# Designing a nanobody against a YafO family toxin

The target is a type II toxin-antitoxin system YafO family toxin from Shewanella algae.

Target sequence: MAQATVTYEPGLEAHFEQHGFDLKQLTQDLVIYFSSNKQQRPPYLGKDAPFFRPDNVSEHEVHHIHMFVQGITDPQNWSGAYNPNKRTSDSYLVYTYGYFEESSYRVLGFVEKDAHQKCRTNQDGYRLVRDFMYAADKFRKSC

Starting nanobody, numbered sequentially along the chain: DVQLVESGGGLVQPGGSLRLSCAASESPLYIYVMAWYRQGPGEQRELVAVITSGGDTTYADSVKGRFTISRDNAKNMVYLLMSNLRPEDTAVYYCNRASYRPWGQGTQVTVSS

Predicted structure:
């Protein structure tokens, strides 16, 4: 099975570091997560699902993972030991993968707070998710 | 930032046991997802055990049934009890807030006959 590669949209590396993440460790954890077909999930990652809104977002393979962000996420909501997809938060790591090279992953965004509201219907016409869609298209066409 | 100090490592024979300790200053550990990682010579740092703020635990397959993570909130400590140690468990062990900076210095565990 091919090992995943993980890259970041500009500015995100600094953004994760500003919130206290060790970027080297985060990247290694993501490589393992994706390379293991999501079977080896880091403890600060939870539910992993595609976006379903706005209409046509599914064509762009824009996905989000709920994150535990120290100092922001309510620790009482992060206890789904039996099913990591039950761990939910209002902080998202947004990603896509290559059209031809499906083991090539790109982190499109880090929405550290109020992610559900910021990605909602009617918030600037889904501006944030549409930005992710455009970034996903650019990355996916390149690989 | 939360400073973490690992201790309890040492030299032990195969089949032996050790208990590692993780102490923190300035913040209660029970509000965090806490984990033990280990890093062998020339290897990447790998996740070993996790304890959530709610007390749920998970383990890497390589240590299931041999290692136990626990927490003592009154002493503000997180522990890793390692039993039936093997040479491949030799590593520097780190206690951490699930991939957050800062990392401590770690504590060396060496399993050798």
């Amino acid at each position: 099975m091919a090992q995943a590669t993980v890259t970041y949209e500009p500015g995100l590396e600094a953004h994760f570091e500003q919130h206290g993440f060790d970027l080297k460790q985060l990247t290694q954890d993501l490589v393992i997560y994706f390379s293991s077909n999501k079977q080896q999930r880091p403890p600060y990652l939870g539910k992993d699902a595609p976006f379903f809104r706005p209409d046509n977002v599914s064509e762009h393979e824009v996905h989000h993972i709920h994150m535990f962000v120290q100092g922001i996420t309510d620790p009482q909501n992060w206890s789904g030991a039996y099913n990591p997809n039950k761990r939910t938060s209002d902080s998202y790591l947004v990603y896509t993968y290559g059209y031809f090279e499906e083991s090539s992953y790109r982190v499109l965004g880090f929405v550290e707070k109020d992610a559900h509201q910021k990605c909602r219907t009617n918030q600037d016409g889904y501006r944030l998710v549409r930005d992710f869609m455009y970034a996903a298209d650019k990355f996916r066409k390149s690989c | 930032d939360v400073q973490l100090v690992e201790s309890g490592g040492g030299l032990v024979q195969p089949g032996g046991s050790l208990r590692l300790s993780c102490a923190a200053s300035e913040s209660p550990l029970y509000i965090y997802v806490m984990a033990w990682y280990r890093q062998g010579p020339g290897e990447q740092r790998e996740l070993v055990a996790v304890i959530t703020s709610g007390g749920d635990t998970t383990y890497a397959d390589s240590v299931k049934g041999r290692f136990t993570i626990s927490r003592d909130n009154a002493k503000n400590m997180v522990y890793l009890l390692m039993s039936n140690l093997r040479p491949e468990d030799t590593a520097v062990y780190y206690c951490n807030r699930a991939s957050y900076r800062p990392w401590g210095q770690g504590t060396q565990v060496t399993v050798s006959s």

All structures here, and all verdicts on whether a mutation strengthens, weakens or maintains binding, come from computation rather than measurement.

## Trial 1: Val33Ala

Val33, in the binder's CDR1, has no dependable contacts because the starting design cannot be placed reliably on the target. Shortening it to alanine is predicted to impair binding. The placement stays uncertain, so no contact explains the loss, and valine stays.

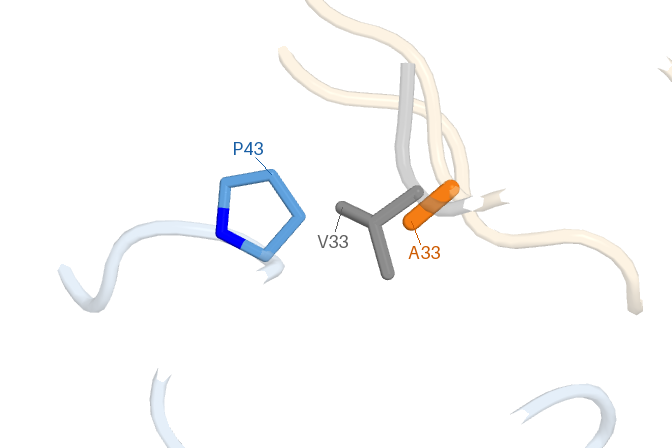
Val33Ala near target Pro43, with the old side chain gray, the new one orange and the target blue. Throughout, dashed lines are the polar contacts of just the one model drawn; the text goes by what most predictions agree on, which may be fewer bonds.

## Trial 2: Asp56Glu

Asp56 in CDR2, also without known partners, gains a methylene while keeping its charge. The mutation is predicted to be harmless but no help. The binding mode remains unresolved, and the starting design is retained.

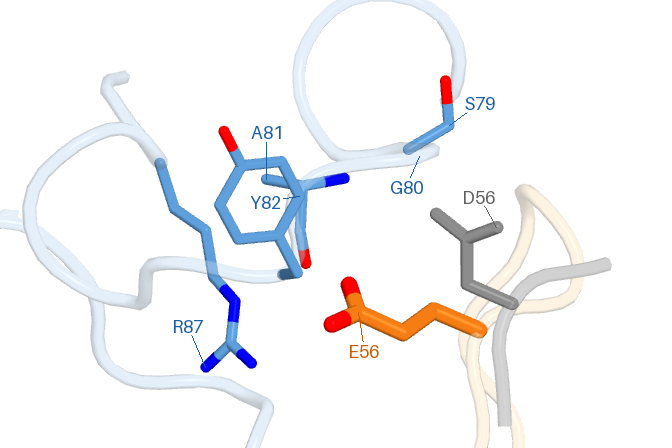
Asp56Glu beside target Ser79, Ala81, Tyr82 and Arg87.

## Trial 3: Ser99Gly and Arg101Tyr

Two CDR3 residues, neither with established contacts, change together: Ser99 loses its side chain and Arg101 trades its charge for a ring. The pair is inferior by the score and is dropped. There is still no trustworthy complex, and neither mutation can be singled out.

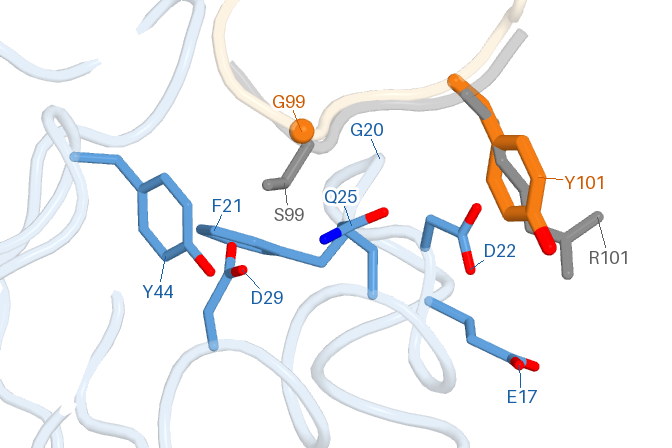
Ser99Gly and Arg101Tyr with target Gly20, Phe21, Asp22, Gln25 and Tyr44.

## Trial 4: Val33Ile

Val33, still without a defined partner, grows by one carbon to isoleucine. The modelled interface improves greatly, making this the best design so far.

The nanobody now has a definite position. Ile33 nestles against the target's Pro43, Tyr44, Phe68 and Trp78, and its backbone hydrogen-bonds to target Gln70. Alanine, valine and isoleucine rank in order of size, which suggests that this hydrophobic patch needs enough nonpolar bulk to fill it.

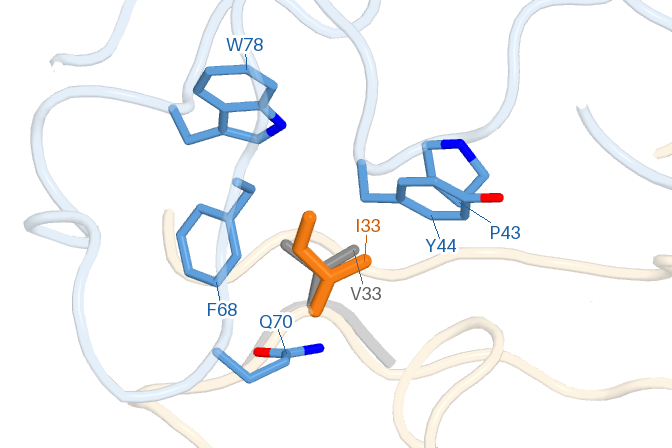
Val33Ile among target Pro43, Tyr44, Phe68, Gln70 and Trp78.

## Trial 5: Ser53Trp

Ser53 in CDR2 rests against target Pro75 and hydrogen-bonds to its backbone. With tryptophan here, the nanobody is less likely to bind, by the model, so serine stays.

Trp53 keeps both interactions and reaches target Gln76 and Ser79, but the binder's Ile33 loses contact with target Tyr44. The large ring may gain surface at the cost of seating its neighbour less well.

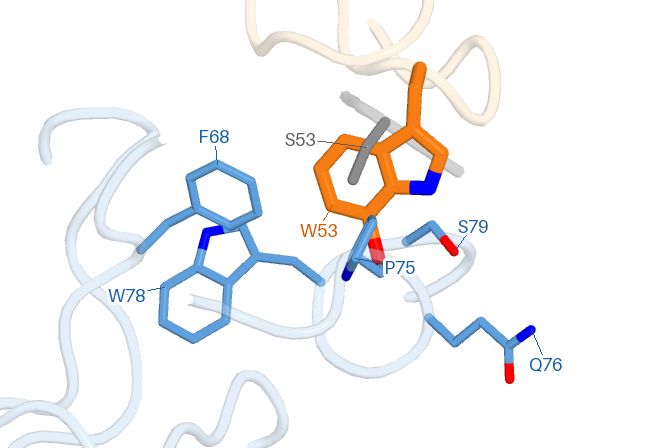
Ser53Trp beside target Pro75, Gln76 and Ser79.

## Trial 6: Ile31Val, Val50Asp, Asp56Tyr and Ala98Gly

Ile31 in CDR1 grazes the target's Phe68, Gln70 and Pro75. In CDR2, Val50 lies against target Pro43 and Asp56 hydrogen-bonds to the backbone of target Ala81. Ala98 in CDR3 brushes target Pro43, Tyr44 and Gln70. Replacing all four is predicted to be helpful, and all are carried forward.

Val31 meets target Pro75 and Gln76, with a backbone hydrogen bond to Ser79, and Tyr56 leans on target Tyr82. Asp50 and Gly98 make only faint contact. The binder's Tyr32 shifts from target Gln70 to Phe68 and Pro75, while its Ile33 trades target Tyr44 and Phe68 for Ser79. The new aromatic contact may contribute, but the gain belongs to the set.

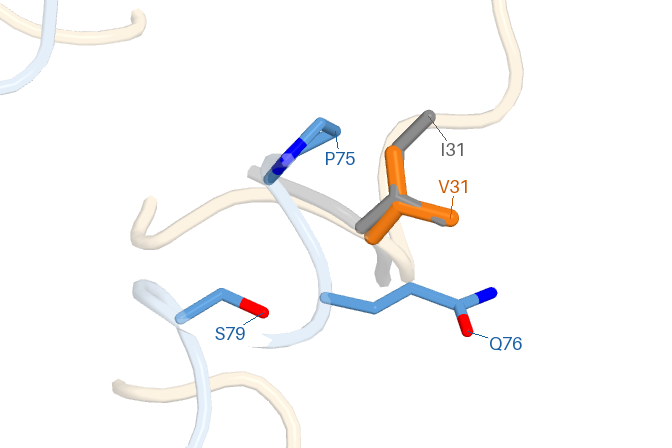
Ile31Val near target Pro75, Gln76 and Ser79.

## Trial 7: Arg101Tyr

Arg101 lies along target Asp22 and forms a salt bridge with it, while hydrogen-bonding to the backbones of target Gly20 and Phe21. When tyrosine alone is substituted, the modelled interface deteriorates sharply.

The nanobody can no longer be placed reliably. Tyrosine cannot supply the positive charge, so arginine's hold on this acidic loop is probably an anchor. Arg101 stays.

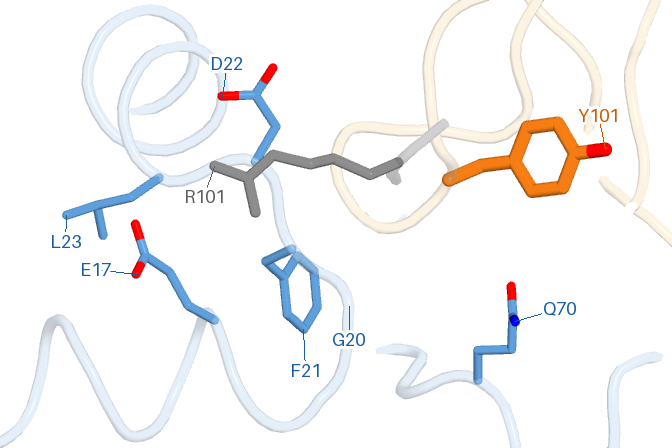
Arg101Tyr beside target Gly20, Phe21 and Asp22.

## Trial 8: Ser99Ala

Ser99 sits against the target's Gln25 and Tyr44. It hydrogen-bonds to target Asp29, Tyr44 and the Leu26 backbone, and pairs backbone to backbone with target Asp22. Removing its hydroxyl is predicted to improve binding, and alanine joins the best design so far.

Ala99 keeps the backbone pairing and the packing but gives up the other hydrogen bonds. Elsewhere, binder Val31 leaves target Gln76, and binder Gln44 loses a hydrogen bond to target Gln28. These losses do not explain a gain; perhaps the hydroxyl's bonds never repaid the cost of taking it out of water.

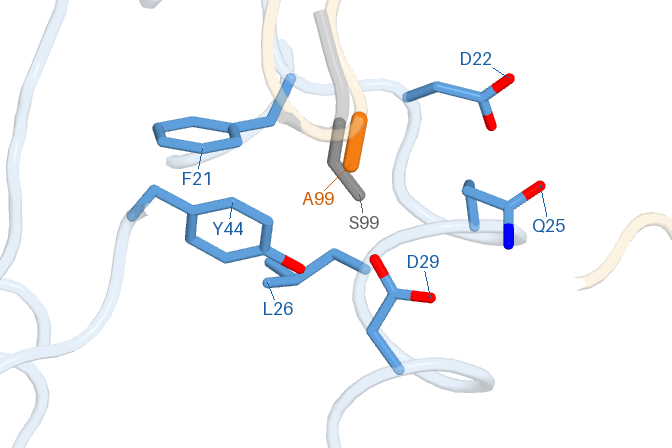
Ser99Ala among target Asp22, Gln25, Leu26, Asp29 and Tyr44.

## Trial 9: Thr52Ser

Thr52 in CDR2 hydrogen-bonds to the backbone of target Ser79. Serine, one methyl smaller, leaves the predicted binding essentially unchanged and is not adopted. It only skims that target residue, so the lost hydrogen bond seems to be worth little.

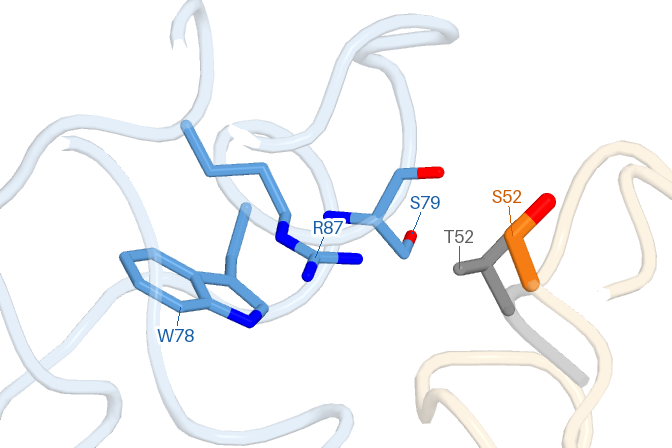
Thr52Ser near target Trp78, Ser79 and Arg87.

## Trial 10: Gly98Asn

Gly98 lies just within reach of target Phe21 and Tyr44. Giving it an asparagine side chain is predicted to be harmful, so glycine remains.

Asn98 presses against target Tyr44 and Phe68, and the binder's Arg101 gains a salt bridge to target Glu17. Despite these additions, a polar amide may be poorly suited to the space beside the aromatic rings.

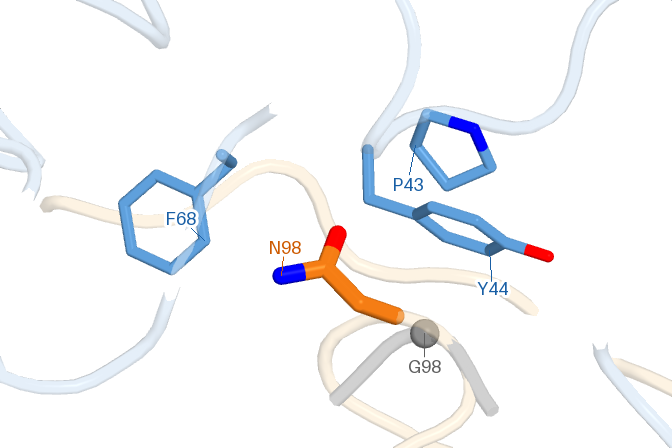
Gly98Asn beside target Pro43, Tyr44 and Phe68.

## Trial 11: Ala99Gly

Ala99 touches target Gln25 and Tyr44 and shares a backbone hydrogen bond with target Asp22. Without its methyl group, the design is far inferior by the score, and alanine is kept.

Gly99 has only glancing contact with those residues. In the binder's framework, Tyr37 loses its hydrogen bond to target Asp29 and Arg45 its packing against target Gln25, although binder Arg101 again bridges to target Glu17. Glycine probably leaves a gap and loosens CDR3, whereas alanine fills the space without burying a polar group.

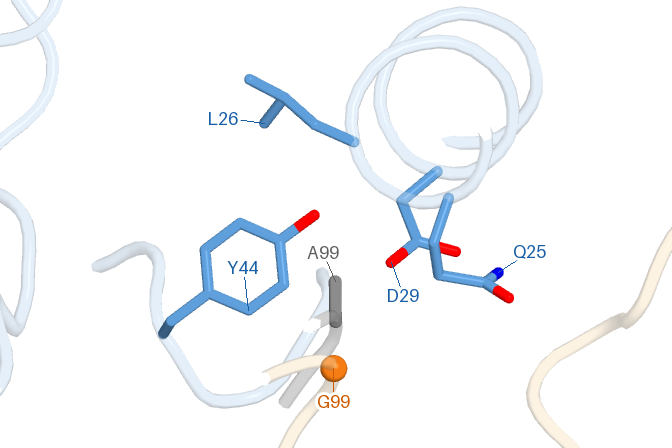
Ala99Gly with target Gln25, Leu26, Asp29 and Tyr44.

## Trial 12: Tyr100Leu

Tyr100 in CDR3 covers target Gly20, Phe21 and Gln70, and hydrogen-bonds to the Gln70 backbone. Leucine makes the nanobody more likely to bind, by the model, and is carried forward.

Leu100 retains only the contacts with target Gly20 and Phe21. A smaller nonpolar side chain may fit this loop more comfortably, though the contacts alone do not show why.

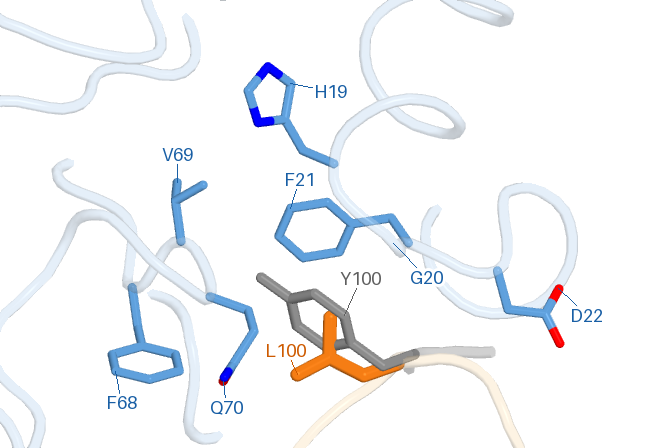
Tyr100Leu near target Gly20, Phe21 and Gln70.

## Trial 13: Thr52Asp and Ser53Leu

In the best design so far, Thr52 only brushes the target's Ser79, Ala81, Tyr82 and Arg87, while Ser53 hydrogen-bonds to target Ser79. With aspartate and leucine in their places, the modelled interface improves, and both are kept.

Asp52 forms a salt bridge with target Arg87, and Leu53 settles against target Phe68, Pro75 and Ser79. The binder's Tyr56 gains a hydrogen bond to the target Tyr82 backbone, while its Leu47 leaves target Pro43. Charge pairing and a nonpolar group less bulky than tryptophan are both plausible benefits, but their shares cannot be separated.

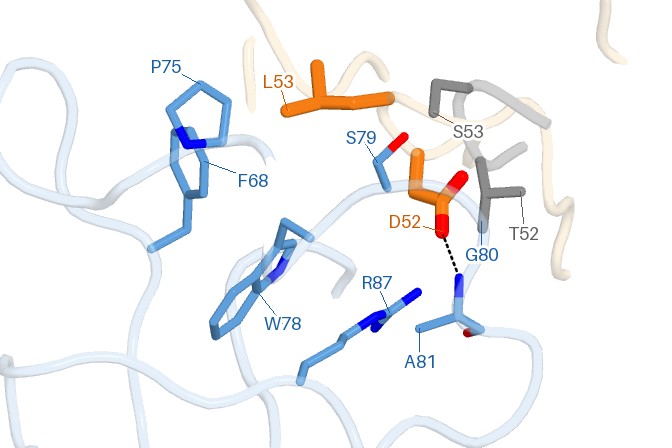
Thr52Asp and Ser53Leu with target Phe68, Pro75, Ser79 and Arg87.

## Trial 14: Asp50Tyr and Ala99Tyr

Asp50 rests on target Pro43, and Ala99 still sits against target Gln25 and Tyr44, its backbone paired with target Asp22. Tyrosine at both positions is predicted to impair binding severely, and the pair is rejected.

No reliable binding mode survives. A ring could well overcrowd the space that suits alanine at position 99, but Tyr50 may be responsible too.

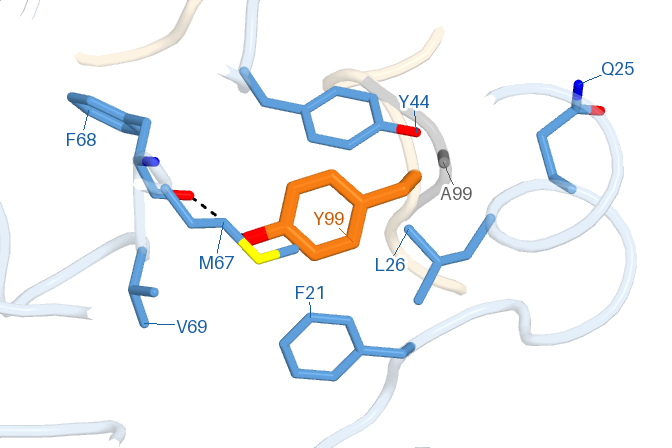
Ala99Tyr among target Phe21, Gln25, Leu26, Tyr44 and Phe68.

## Trial 15: Pro28Val

Pro28 in CDR1 has no persistent contact with the target. Changing it to valine is predicted to be neutral, so proline stays. Val28 is likewise clear of the interface, which probably explains the indifference, although binder Leu53 loses contact with target Phe68.

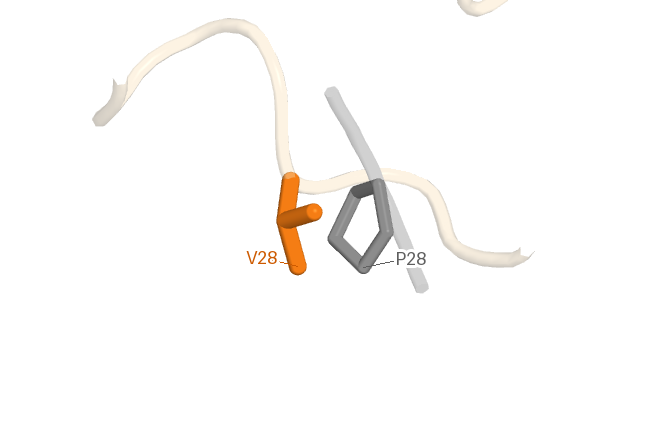
Pro28Val, with no target residue close enough to be drawn.

## The final design

The best design overall comes from trial 13 and carries Ile31Val, Val33Ile, Val50Asp, Thr52Asp, Ser53Leu, Asp56Tyr, Ala98Gly, Ser99Ala and Tyr100Leu. It is far superior to the start by the score, with a confidently predicted interface.

Final sequence: DVQLVESGGGLVQPGGSLRLSCAASESPLYVYIMAWYRQGPGEQRELVADIDLGGYTTYADSVKGRFTISRDNAKNMVYLLMSNLRPEDTAVYYCNRGALRPWGQGTQVTVSS

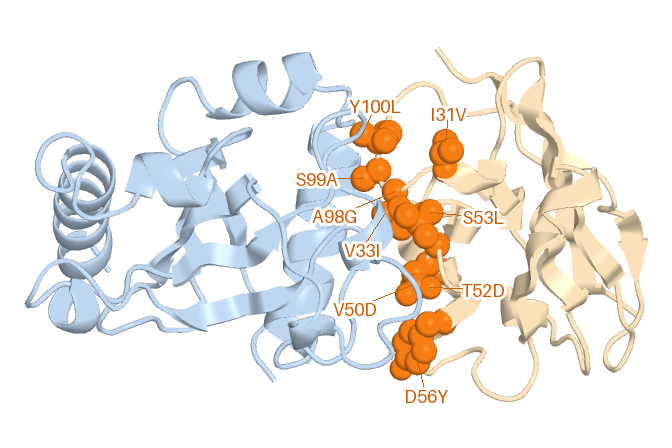
The final complex, with the target pale blue, the binder pale orange and side chains that differ from the start as orange spheres.

## What this target wants from a binder

The predictions favor isoleucine at binder position 33, filling the target's hydrophobic patch of Pro43, Tyr44, Phe68 and Trp78. In CDR3 they favor alanine at 99 against target Gln25 and Tyr44, leucine at 100 over target Gly20 and Phe21, and arginine at 101 along target Asp22, with backbone hydrogen bonds securing the loop.

In CDR2 they favor an acid at 52 facing target Arg87, leucine at 53 near target Phe68 and Pro75, and tyrosine at 56 against target Tyr82, though each arrived with other mutations. The binder's framework residues Tyr37, Gln44, Arg45 and Trp103 were never varied, but supply polar contacts to the target's Asp22, Gln25, Gln28 and Asp29.

The predictions argue against shrinking binder position 33, tryptophan at 53, asparagine at 98, glycine at 99, tyrosine at 101, and tyrosines at 50 and 99 together. They appear to reward side chains that fit their space more than those that simply add contacts.